# Mutants of a nanobody against a plant cyclin N-terminal domain

Target, a cyclin N-terminal domain-containing protein from Mesangiospermae (flowering plants): MIYPAVDTFYLTNEQLKNSPSRRDGIDDATETTLQIYGCNFIQESGILLKLPQAVLATGQVLFHCFYCKKSYAHYNVKRVAASCVWPASKLEECPRKARQVLTIFHRLECWKENLP

Starting design, a nanobody: QVQLQESGGGLVAAGGSLRLSCAASGNITDDDLFGWYRQAPGKERELVASILGRRGTGYADSVKGRFTISRDNAKNTVYLAMASLKPEDTAVYYCAAALDFVGGIIGPGGGAYDYWGQGTQVTVSS

Co-folded model of the target and the binder:
């Protein structure tokens, strides 16, 4: 199973209906399109990098949790998805390092101003 | 710059099927976001389906399970397969694109699409 950080990012049905992206005026259909794109990007990138499936699944959870709290209007979908692949690899190597997950989200929150 | 041209609209009986095509004047890539919008008389234009990359798809609740968006980059074409059509699906359908979308972000108010086709009429009779 995925790290305990998944429980930290659970959202109510009401929060899912009123996501930051929806509050920015992004259609539900567009939000779903971007969610699927990001998860597919992580899967395909991870396969090319020969990463274990557990690492890919962790990255996809991180990606989903990020956009439950942040808007696609402010954070580029491809850059966030790529950033989730690297941190998921680190979490699988050191599964009890929950603090690394929090650091990852902090870095993603700062990502908007420094687009590598 | 790209020009988008829709085709495949027409009159169809309720329960029937149609496939709309959107031909792009230039090469399209997996980095381009495409959407199908529709506008019925007296109503606001609404997004019914969108696609980014090969598998990133999303649908309005009113069309889920009945409509399928797809793309063929080799043919520079985006498709909307419509099944189990209902009279409320009657509208002008528009293809829209945001080129190189994955390098940017969606604008304020959700406006992402810079290029629009002229529209194709779909009429579903009872």
């Amino acid at each position: 199973m995925i790290y305990p950080a998944v429980d930290t990012f659970y959202l109510t049905n009401e929060q899912l209906k009123n996501s930051p992206s929806r509050r920015d005026g992004i259609d539900d259909a567009t939000e779903t399109t971007l969610q699927i794109y990001g998860c597919n990007f992580i899967q395909e990138s991870g396969i090319l990098l020969k990463l274990p499936q557990a690492v890919l699944a962790t990255g996809q959870v991180l990606f989903h949790c990020f956009y439950c709290k942040k808007s696609y209007a402010h954070y580029n979908v491809k850059r966030v998805a790529a950033s989730c692949v690297w941190p998921a690899s680190k979490l699988e190597e050191c599964p009890r390092k929950a603090r690394q997950v929090l650091t990852i989200f902090h870095r993603l929150e700062c990502w908007k101003e420094n687009l590598p | 710059q790209v020009q988008l041209q829709e085709s495949g609209g027409g009159l169809v009986a309720a329960g029937g099927s149609l496939r709309l095509s959107c031909a792009a004047s230039g090469n399209i890539t997996d980095d381009d976001l495409f959407g199908w919008y529709r506008q019925a008389p007296g109503k606001e234009r609404e997004l019914v389906a969108s696609i980014l990359g090969r598998r990133g798809t999303g649908y309005a609740d009113s069309v889920k399970g009945r409509f399928t968006i797809s793309r063929d980059n080799a043919k520079n074409t985006v498709y909307l397969a419509m099944a189990s059509l209902k009279p409320e699906d009657t509208a002008v359908y528009y293809c829209a694109a945001a080129l190189d979308f994955v390098g940017g972000i969606i604008g304020p108010g959700g406006g992402a699409y810079d290029y629009w086709g002229q529209g194709t009429q779909v009429t579903v009779s009872s």

Residues are numbered sequentially along each chain. All structures and outcomes here are computed, not measured, and as model predictions the binding effects may differ from what experiments would show.

## The site

The binder sits on a stretch of the target running from Asp24 to Glu44, mostly helical, together with a loop at Tyr72 to Asn76 and the nearby Val77 and Lys78. Two binder loops do most of the work. In CDR2, Ser50 hydrogen-bonds to target Thr33, as does the backbone of Gly58, while Leu52 lies against target Tyr37 and Arg55 against target Asn40. In CDR3, Phe101 meets target Leu34, Val102 meets target Tyr37 and Lys78, Ile105 meets target Ala73 and His74, and Ile106 meets target Ile26. The backbones of Val102 and Gly104 hydrogen-bond to target Asn76, and that of Gly109 to target Asp24.

Each mutant below was made from the best design so far, and its changes were carried forward only if it ranked higher.

## Gly56→Thr

This CDR2 change caused a large decrease in predicted affinity, so the starting design remained the best. Gly56 had made only light contact with target Thr33, Ile36 and Tyr37. With Thr56 the model could not place the binder reliably, so no new contacts can be read. The added bulk and polarity may suit this close-set spot poorly.

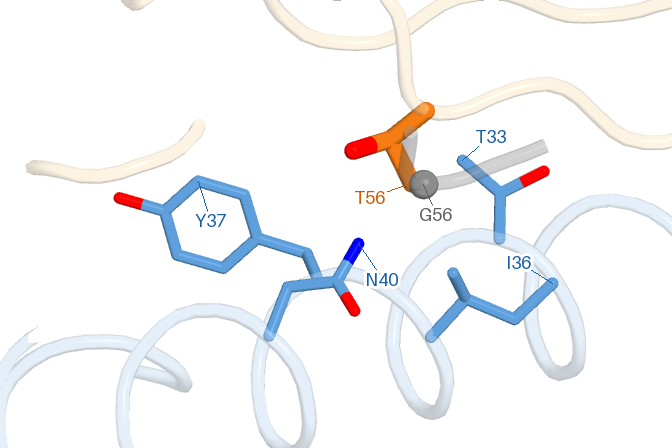
Gly56→Thr in close-up, with the old side chain gray, the new one orange and target residues Thr33, Ile36, Tyr37 and Asn40 blue. These views use one predicted model apiece and draw its polar contacts as dashes; some don't hold up in repeat predictions, and the text doesn't count them.

## Gly109→Ala

Predicted affinity increased with this CDR3 change, and the mutant became the best design so far. Gly109 had paired backbone to backbone with target Asp24. Ala109 paired instead with the backbone of target Gly25, and its methyl group touched target Ile26. That small nonpolar contact probably helped.

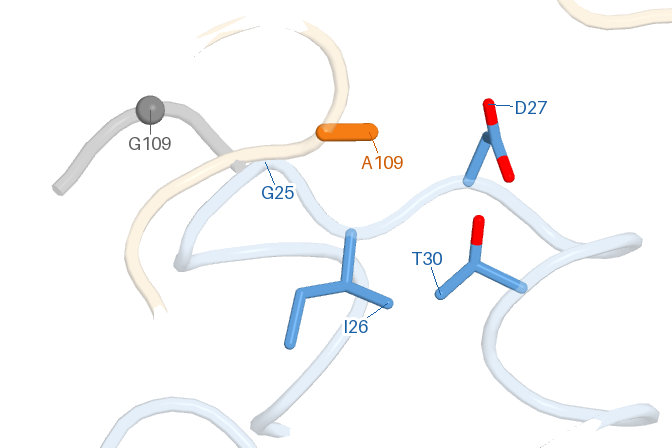
Gly109→Ala in close-up, with target residues Gly25, Ile26, Asp27 and Thr30.

## Gly104→Arg

Predicted affinity was essentially unchanged by this CDR3 change, and the best design so far was kept. Gly104 had lain lightly against target Asn76, and in the mutant the backbone of Arg104 hydrogen-bonded to that residue. The long, charged side chain itself made no listed contact, which may be why so large a substitution mattered so little.

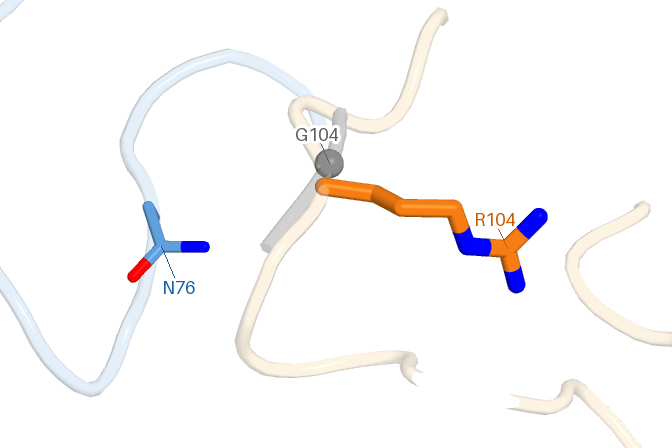
Gly104→Arg in close-up, with target residue Asn76.

## Gly56→Ala with Val102→Leu

Together, a CDR2 change and a CDR3 change increased predicted affinity, and both were carried forward. Ala56 made fuller contact with target Thr33, Ile36 and Tyr37 than glycine had. Leu102 kept Val102's contacts with target Tyr37 and Lys78, but its backbone hydrogen bond to target Asn76 was no longer listed. Elsewhere, binder Tyr37 gained a hydrogen bond to target Asp27, Arg55 a salt bridge with target Glu44, and Tyr113 a hydrogen bond to target Thr30. A small nonpolar side chain at 56 plausibly helped, but the pair does not show which change mattered more.

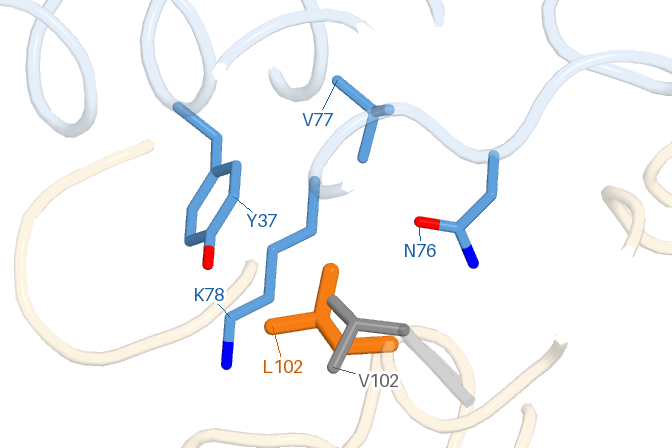
Val102→Leu in close-up, with target residues Tyr37, Asn76, Val77 and Lys78.

## Ser50→Ile

A large decrease in predicted affinity followed this single CDR2 change, and the best design so far stood. The backbone of Ser50 had hydrogen-bonded to target Thr33. The model gave no dependable position for the Ile50 mutant. Isoleucine is bulkier than serine and cannot hydrogen-bond through its side chain, and either property could be at fault.

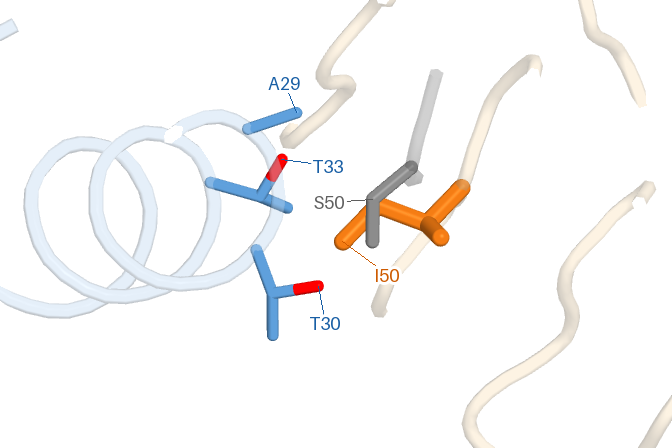
Ser50→Ile in close-up, with target residues Ala29, Thr30 and Thr33.

## Phe101→Leu with Gly104→Arg

This pair of CDR3 changes increased predicted affinity and became part of the best design so far. Leu101 touched target Leu34 and Asn76 only lightly, where Phe101 had made firmer contact with Leu34. The backbone of residue 104 hydrogen-bonded to target Asn76 both before and after. Binder Tyr37 gained contact with target Asp27, and Ile105 with target His74 and Asn76. The direct contacts of the changed residues do not explain the gain; the smaller leucine may have let neighboring residues settle closer. Arg104 had been neutral alone in an earlier background, which hints at a role for Leu101 without proving it.

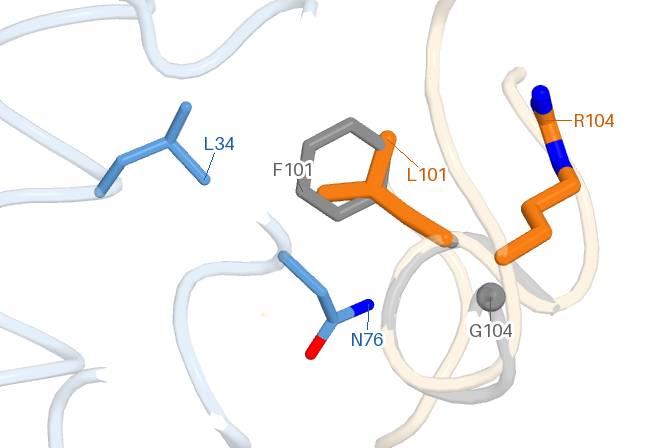
Phe101→Leu and Gly104→Arg in close-up, with target residues Leu34 and Asn76.

## Asp31→Asn with Leu101→Ser

Predicted affinity decreased greatly, and the best design so far was unchanged. In CDR1, Asp31 had lain near target Lys112, and Asn31 held no lasting contact. In CDR3, Ser101 kept only a light touch on target Asn76 and lost Leu34. The backbone hydrogen bonds from Arg104 to target Asn76 and from Ile106 to target Ala73 also disappeared. Losing a negative charge near a lysine and a nonpolar side chain near a leucine could both have hurt, and the pair cannot separate them.

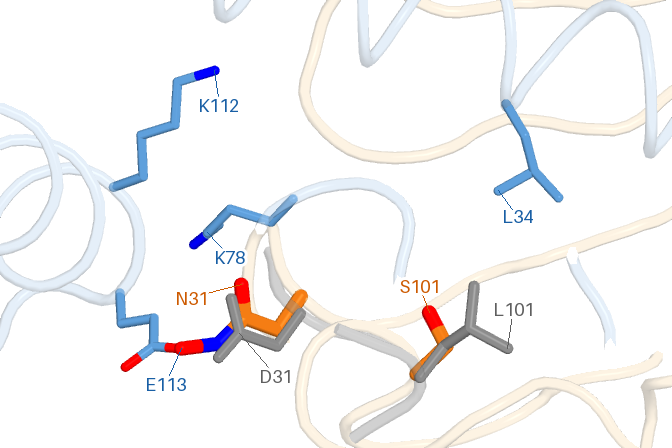
Asp31→Asn and Leu101→Ser in close-up, with target residues Leu34, Lys78, Lys112 and Glu113.

## Gly58→Ala with Arg104→Leu

This mutant also showed a large decrease in predicted affinity and was not carried forward. Ala58 kept the backbone hydrogen bond to target Thr33 and added contacts with target Ala29, Thr32 and Thr33. Leu104 exchanged the backbone hydrogen bond to target Asn76 for contact with target Leu34. The whole binder shifted, however, costing Leu102 its contacts with target Tyr37 and Asn76, and Ile106 its contact with target Ile26. Those losses may outweigh the local gains, but neither change can be blamed alone.

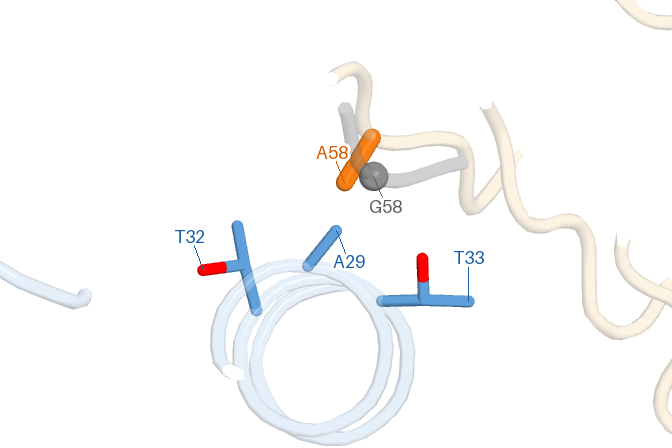
Gly58→Ala in close-up, with target residues Ala29, Thr32 and Thr33.

## Arg54→Phe with Gly58→Pro

Again predicted affinity fell by a large margin, leaving the best design so far in place. Arg54 had no lasting contact with the target, whereas the backbone of Gly58 hydrogen-bonded to target Thr33. The mutant's position was too uncertain to interpret. Proline is rigid and lacks a backbone N–H, so it may have disturbed CDR2, though Phe54 was never tested separately.

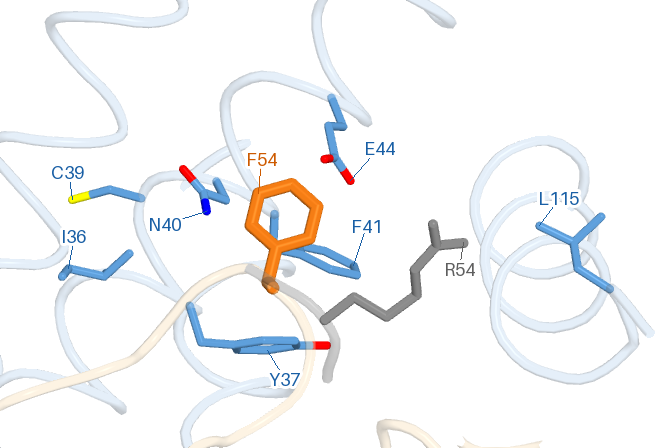
Arg54→Phe in close-up, with target residues Ile36, Tyr37, Cys39, Asn40, Phe41, Glu44 and Leu115.

## Ser50→Leu with Leu102→Ile

The result was a large decrease in predicted affinity, and neither change was kept. Ser50 had hydrogen-bonded to target Thr33 through both backbone and side chain, and Leu102 had touched target Tyr37 while its backbone hydrogen-bonded to target Asn76. No trustworthy arrangement emerged for the mutant. Leu50, like the Ile50 tested alone, is large and nonpolar, so it is a likely contributor; the effect of Ile102 stays unknown.

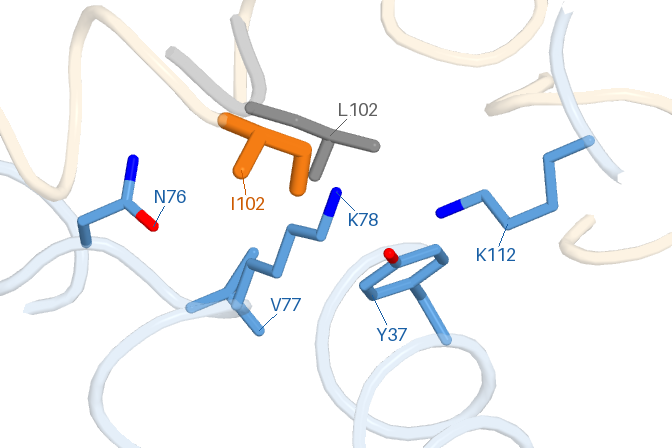
Leu102→Ile in close-up, with target residues Tyr37, Asn76, Val77, Lys78 and Lys112.

## Leu52→Glu with Thr57→Val

These two CDR2 changes brought a large decrease in predicted affinity, and the best design so far held. Leu52 had lain against target Tyr37, and Thr57 had lightly met target Thr32, Thr33 and Ile36. The model did not settle on a position for the mutant. Putting a charged glutamate where a nonpolar side chain met an aromatic ring is a plausible cause, but Val57 was not isolated.

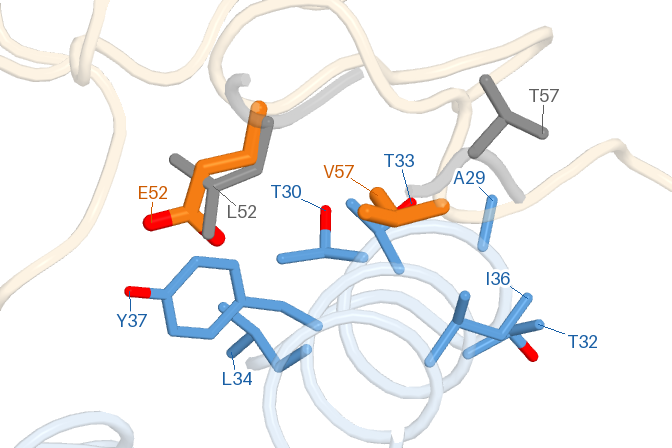
Leu52→Glu and Thr57→Val in close-up, with target residues Ala29, Thr30, Thr32, Thr33, Leu34, Ile36 and Tyr37.

## Leu102→Asp with Ile105→Val

Predicted affinity decreased, though less severely than in the large losses above, and the best design so far was retained. Asp102 formed a salt bridge with target Lys78 but gave up Leu102's contact with target Tyr37 and backbone hydrogen bond to target Asn76. Val105 kept contact with target His74, Tyr75 and Asn76 and added Ala73. Backbone hydrogen bonds from Ile106 and Gly107 to target Ala73 were lost. The new charge pairing apparently did not repay these losses.

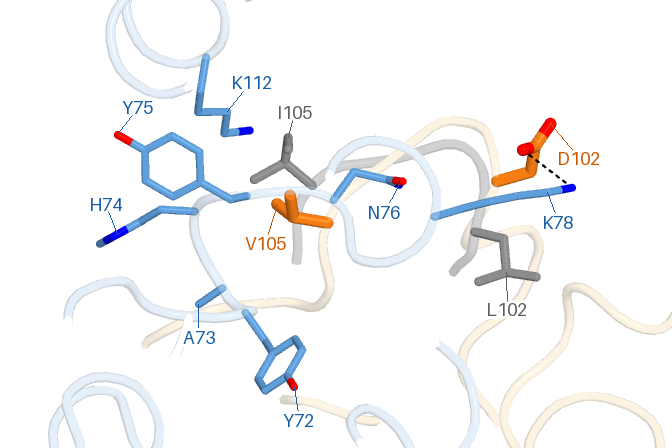
Leu102→Asp and Ile105→Val in close-up, with target residues Tyr72, Ala73, His74, Tyr75, Asn76, Lys78 and Lys112.

## Ser50→His with Ala56→Asn

Predicted affinity dropped by a large amount, so both CDR2 changes were discarded. Ser50 had hydrogen-bonded to target Thr33, and Ala56 had filled a spot against target Thr33, Ile36 and Tyr37. The mutant could not be positioned with confidence. Both new side chains are larger than the ones they replaced, which may be the common problem.

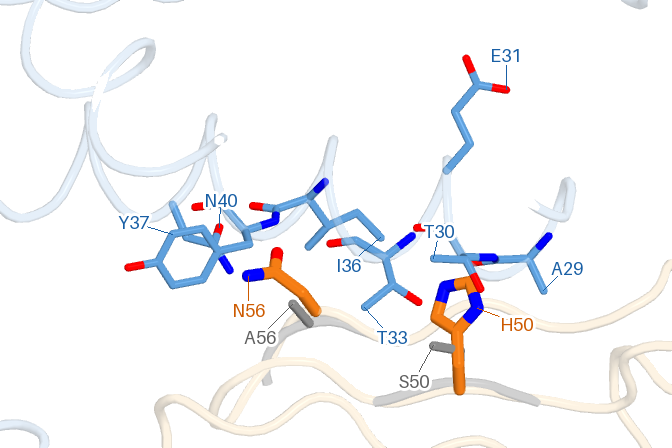
Ser50→His and Ala56→Asn in close-up, with target residues Ala29, Thr30, Glu31, Thr33, Ile36, Tyr37 and Asn40.

## Arg55→Glu with Ile105→Val

Here predicted affinity stayed about the same, and the best design so far was not replaced. Glu55 lost Arg55's salt bridge with target Glu44 and only grazed target Ile36. Val105 kept contact with target His74 but not Tyr75 or Asn76, and binder Tyr37 lost its contact with target Asp27. The contacts do not explain why reversing a charge beside an acidic residue cost so little.

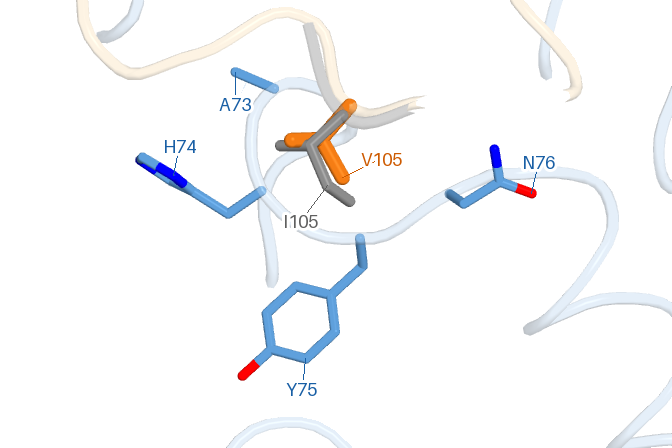
Ile105→Val in close-up, with target residues Ala73, His74, Tyr75 and Asn76.

## Ser50→Trp with Gly58→Val

A large decrease in predicted affinity ruled this mutant out. Both original CDR2 residues had hydrogen-bonded to target Thr33, and the model found no reliable placement once they were changed. Tryptophan is far larger than serine, and valine bulkier than glycine, so crowding near Thr33 is a reasonable inference.

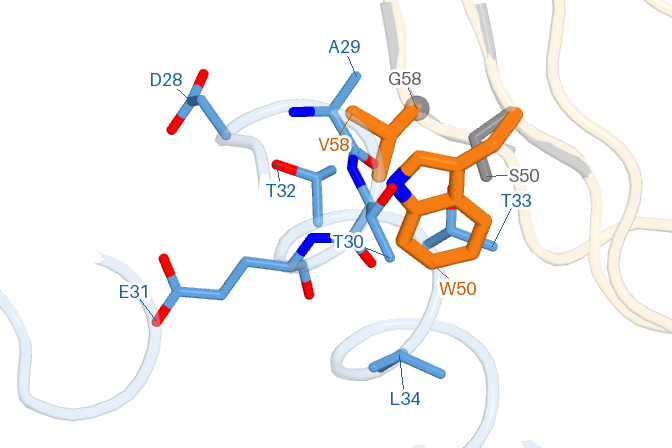
Ser50→Trp and Gly58→Val in close-up, with target residues Asp28, Ala29, Thr30, Glu31, Thr32, Thr33 and Leu34.

## Gly58→Gln with Leu102→Thr

Predicted affinity decreased greatly, and the best design so far was kept. Gln58 touched target Thr32 but lost the backbone hydrogen bond to target Thr33. Thr102 kept the contacts with target Tyr37 and Asn76 and added Val77 and Lys78. Binder Tyr37 and Leu47 both lost their contacts with target Asp27. Because Thr102 held its ground, the larger, polar Gln58 is the likelier source of trouble, but that remains unproven.

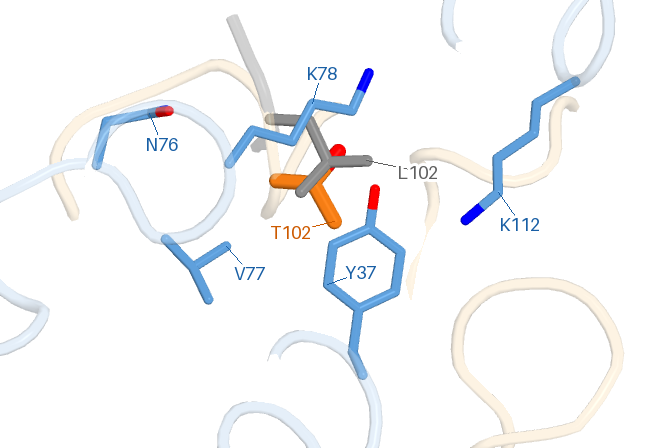
Leu102→Thr in close-up, with target residues Tyr37, Asn76, Val77, Lys78 and Lys112.

## The best design overall

The best design carries Gly56→Ala, Phe101→Leu, Val102→Leu, Gly104→Arg and Gly109→Ala, and shows a large increase in predicted affinity over the start.

Best design: QVQLQESGGGLVAAGGSLRLSCAASGNITDDDLFGWYRQAPGKERELVASILGRRATGYADSVKGRFTISRDNAKNTVYLAMASLKPEDTAVYYCAAALDLLGRIIGPAGGAYDYWGQGTQVTVSS

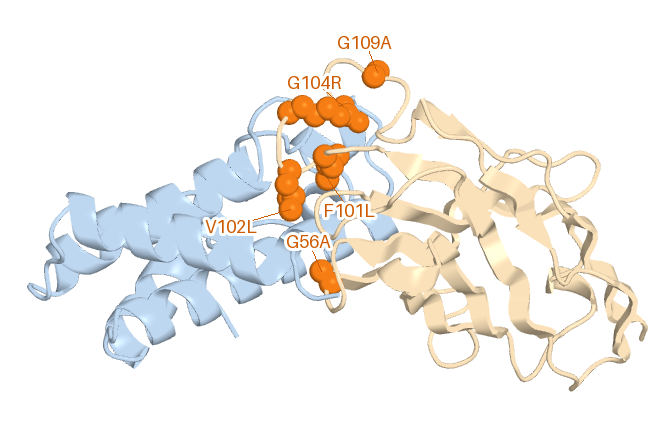
The whole complex, with the target pale blue, the binder pale orange and the side chains that differ from the start shown as orange spheres.

## What this target wants from a binder

The predictions favor a compact CDR2 over target Thr33, Ile36 and Tyr37. Position 50 carries the clearest warning: serine was best, isoleucine alone caused a large loss, and leucine, histidine and tryptophan failed in pairs. Position 56 favors alanine; threonine alone did badly, as did asparagine in a pair. Glycine is the safest choice at 58, since alanine, proline, valine and glutamine all accompanied large losses, although none was tested alone. A nonpolar residue at 52 suits target Tyr37, again with support only from a pair.

In CDR3, alanine at 109 is favored on its own evidence. Leucine fits at 101 and 102, while serine at 101 and aspartate, threonine or isoleucine at 102 appeared only in losing pairs. Position 104 accepts arginine, mainly through its backbone bond to target Asn76. Position 105 needs a nonpolar side chain that reaches target His74, and valine may serve as well as isoleucine.

Charge is a less certain guide. The salt bridge from Arg55 to target Glu44 seems dispensable, and one from Asp102 to target Lys78 did not rescue its mutant. The predictions advise against bulk near Thr33, and against trading nonpolar contact with Tyr37 for a new charge.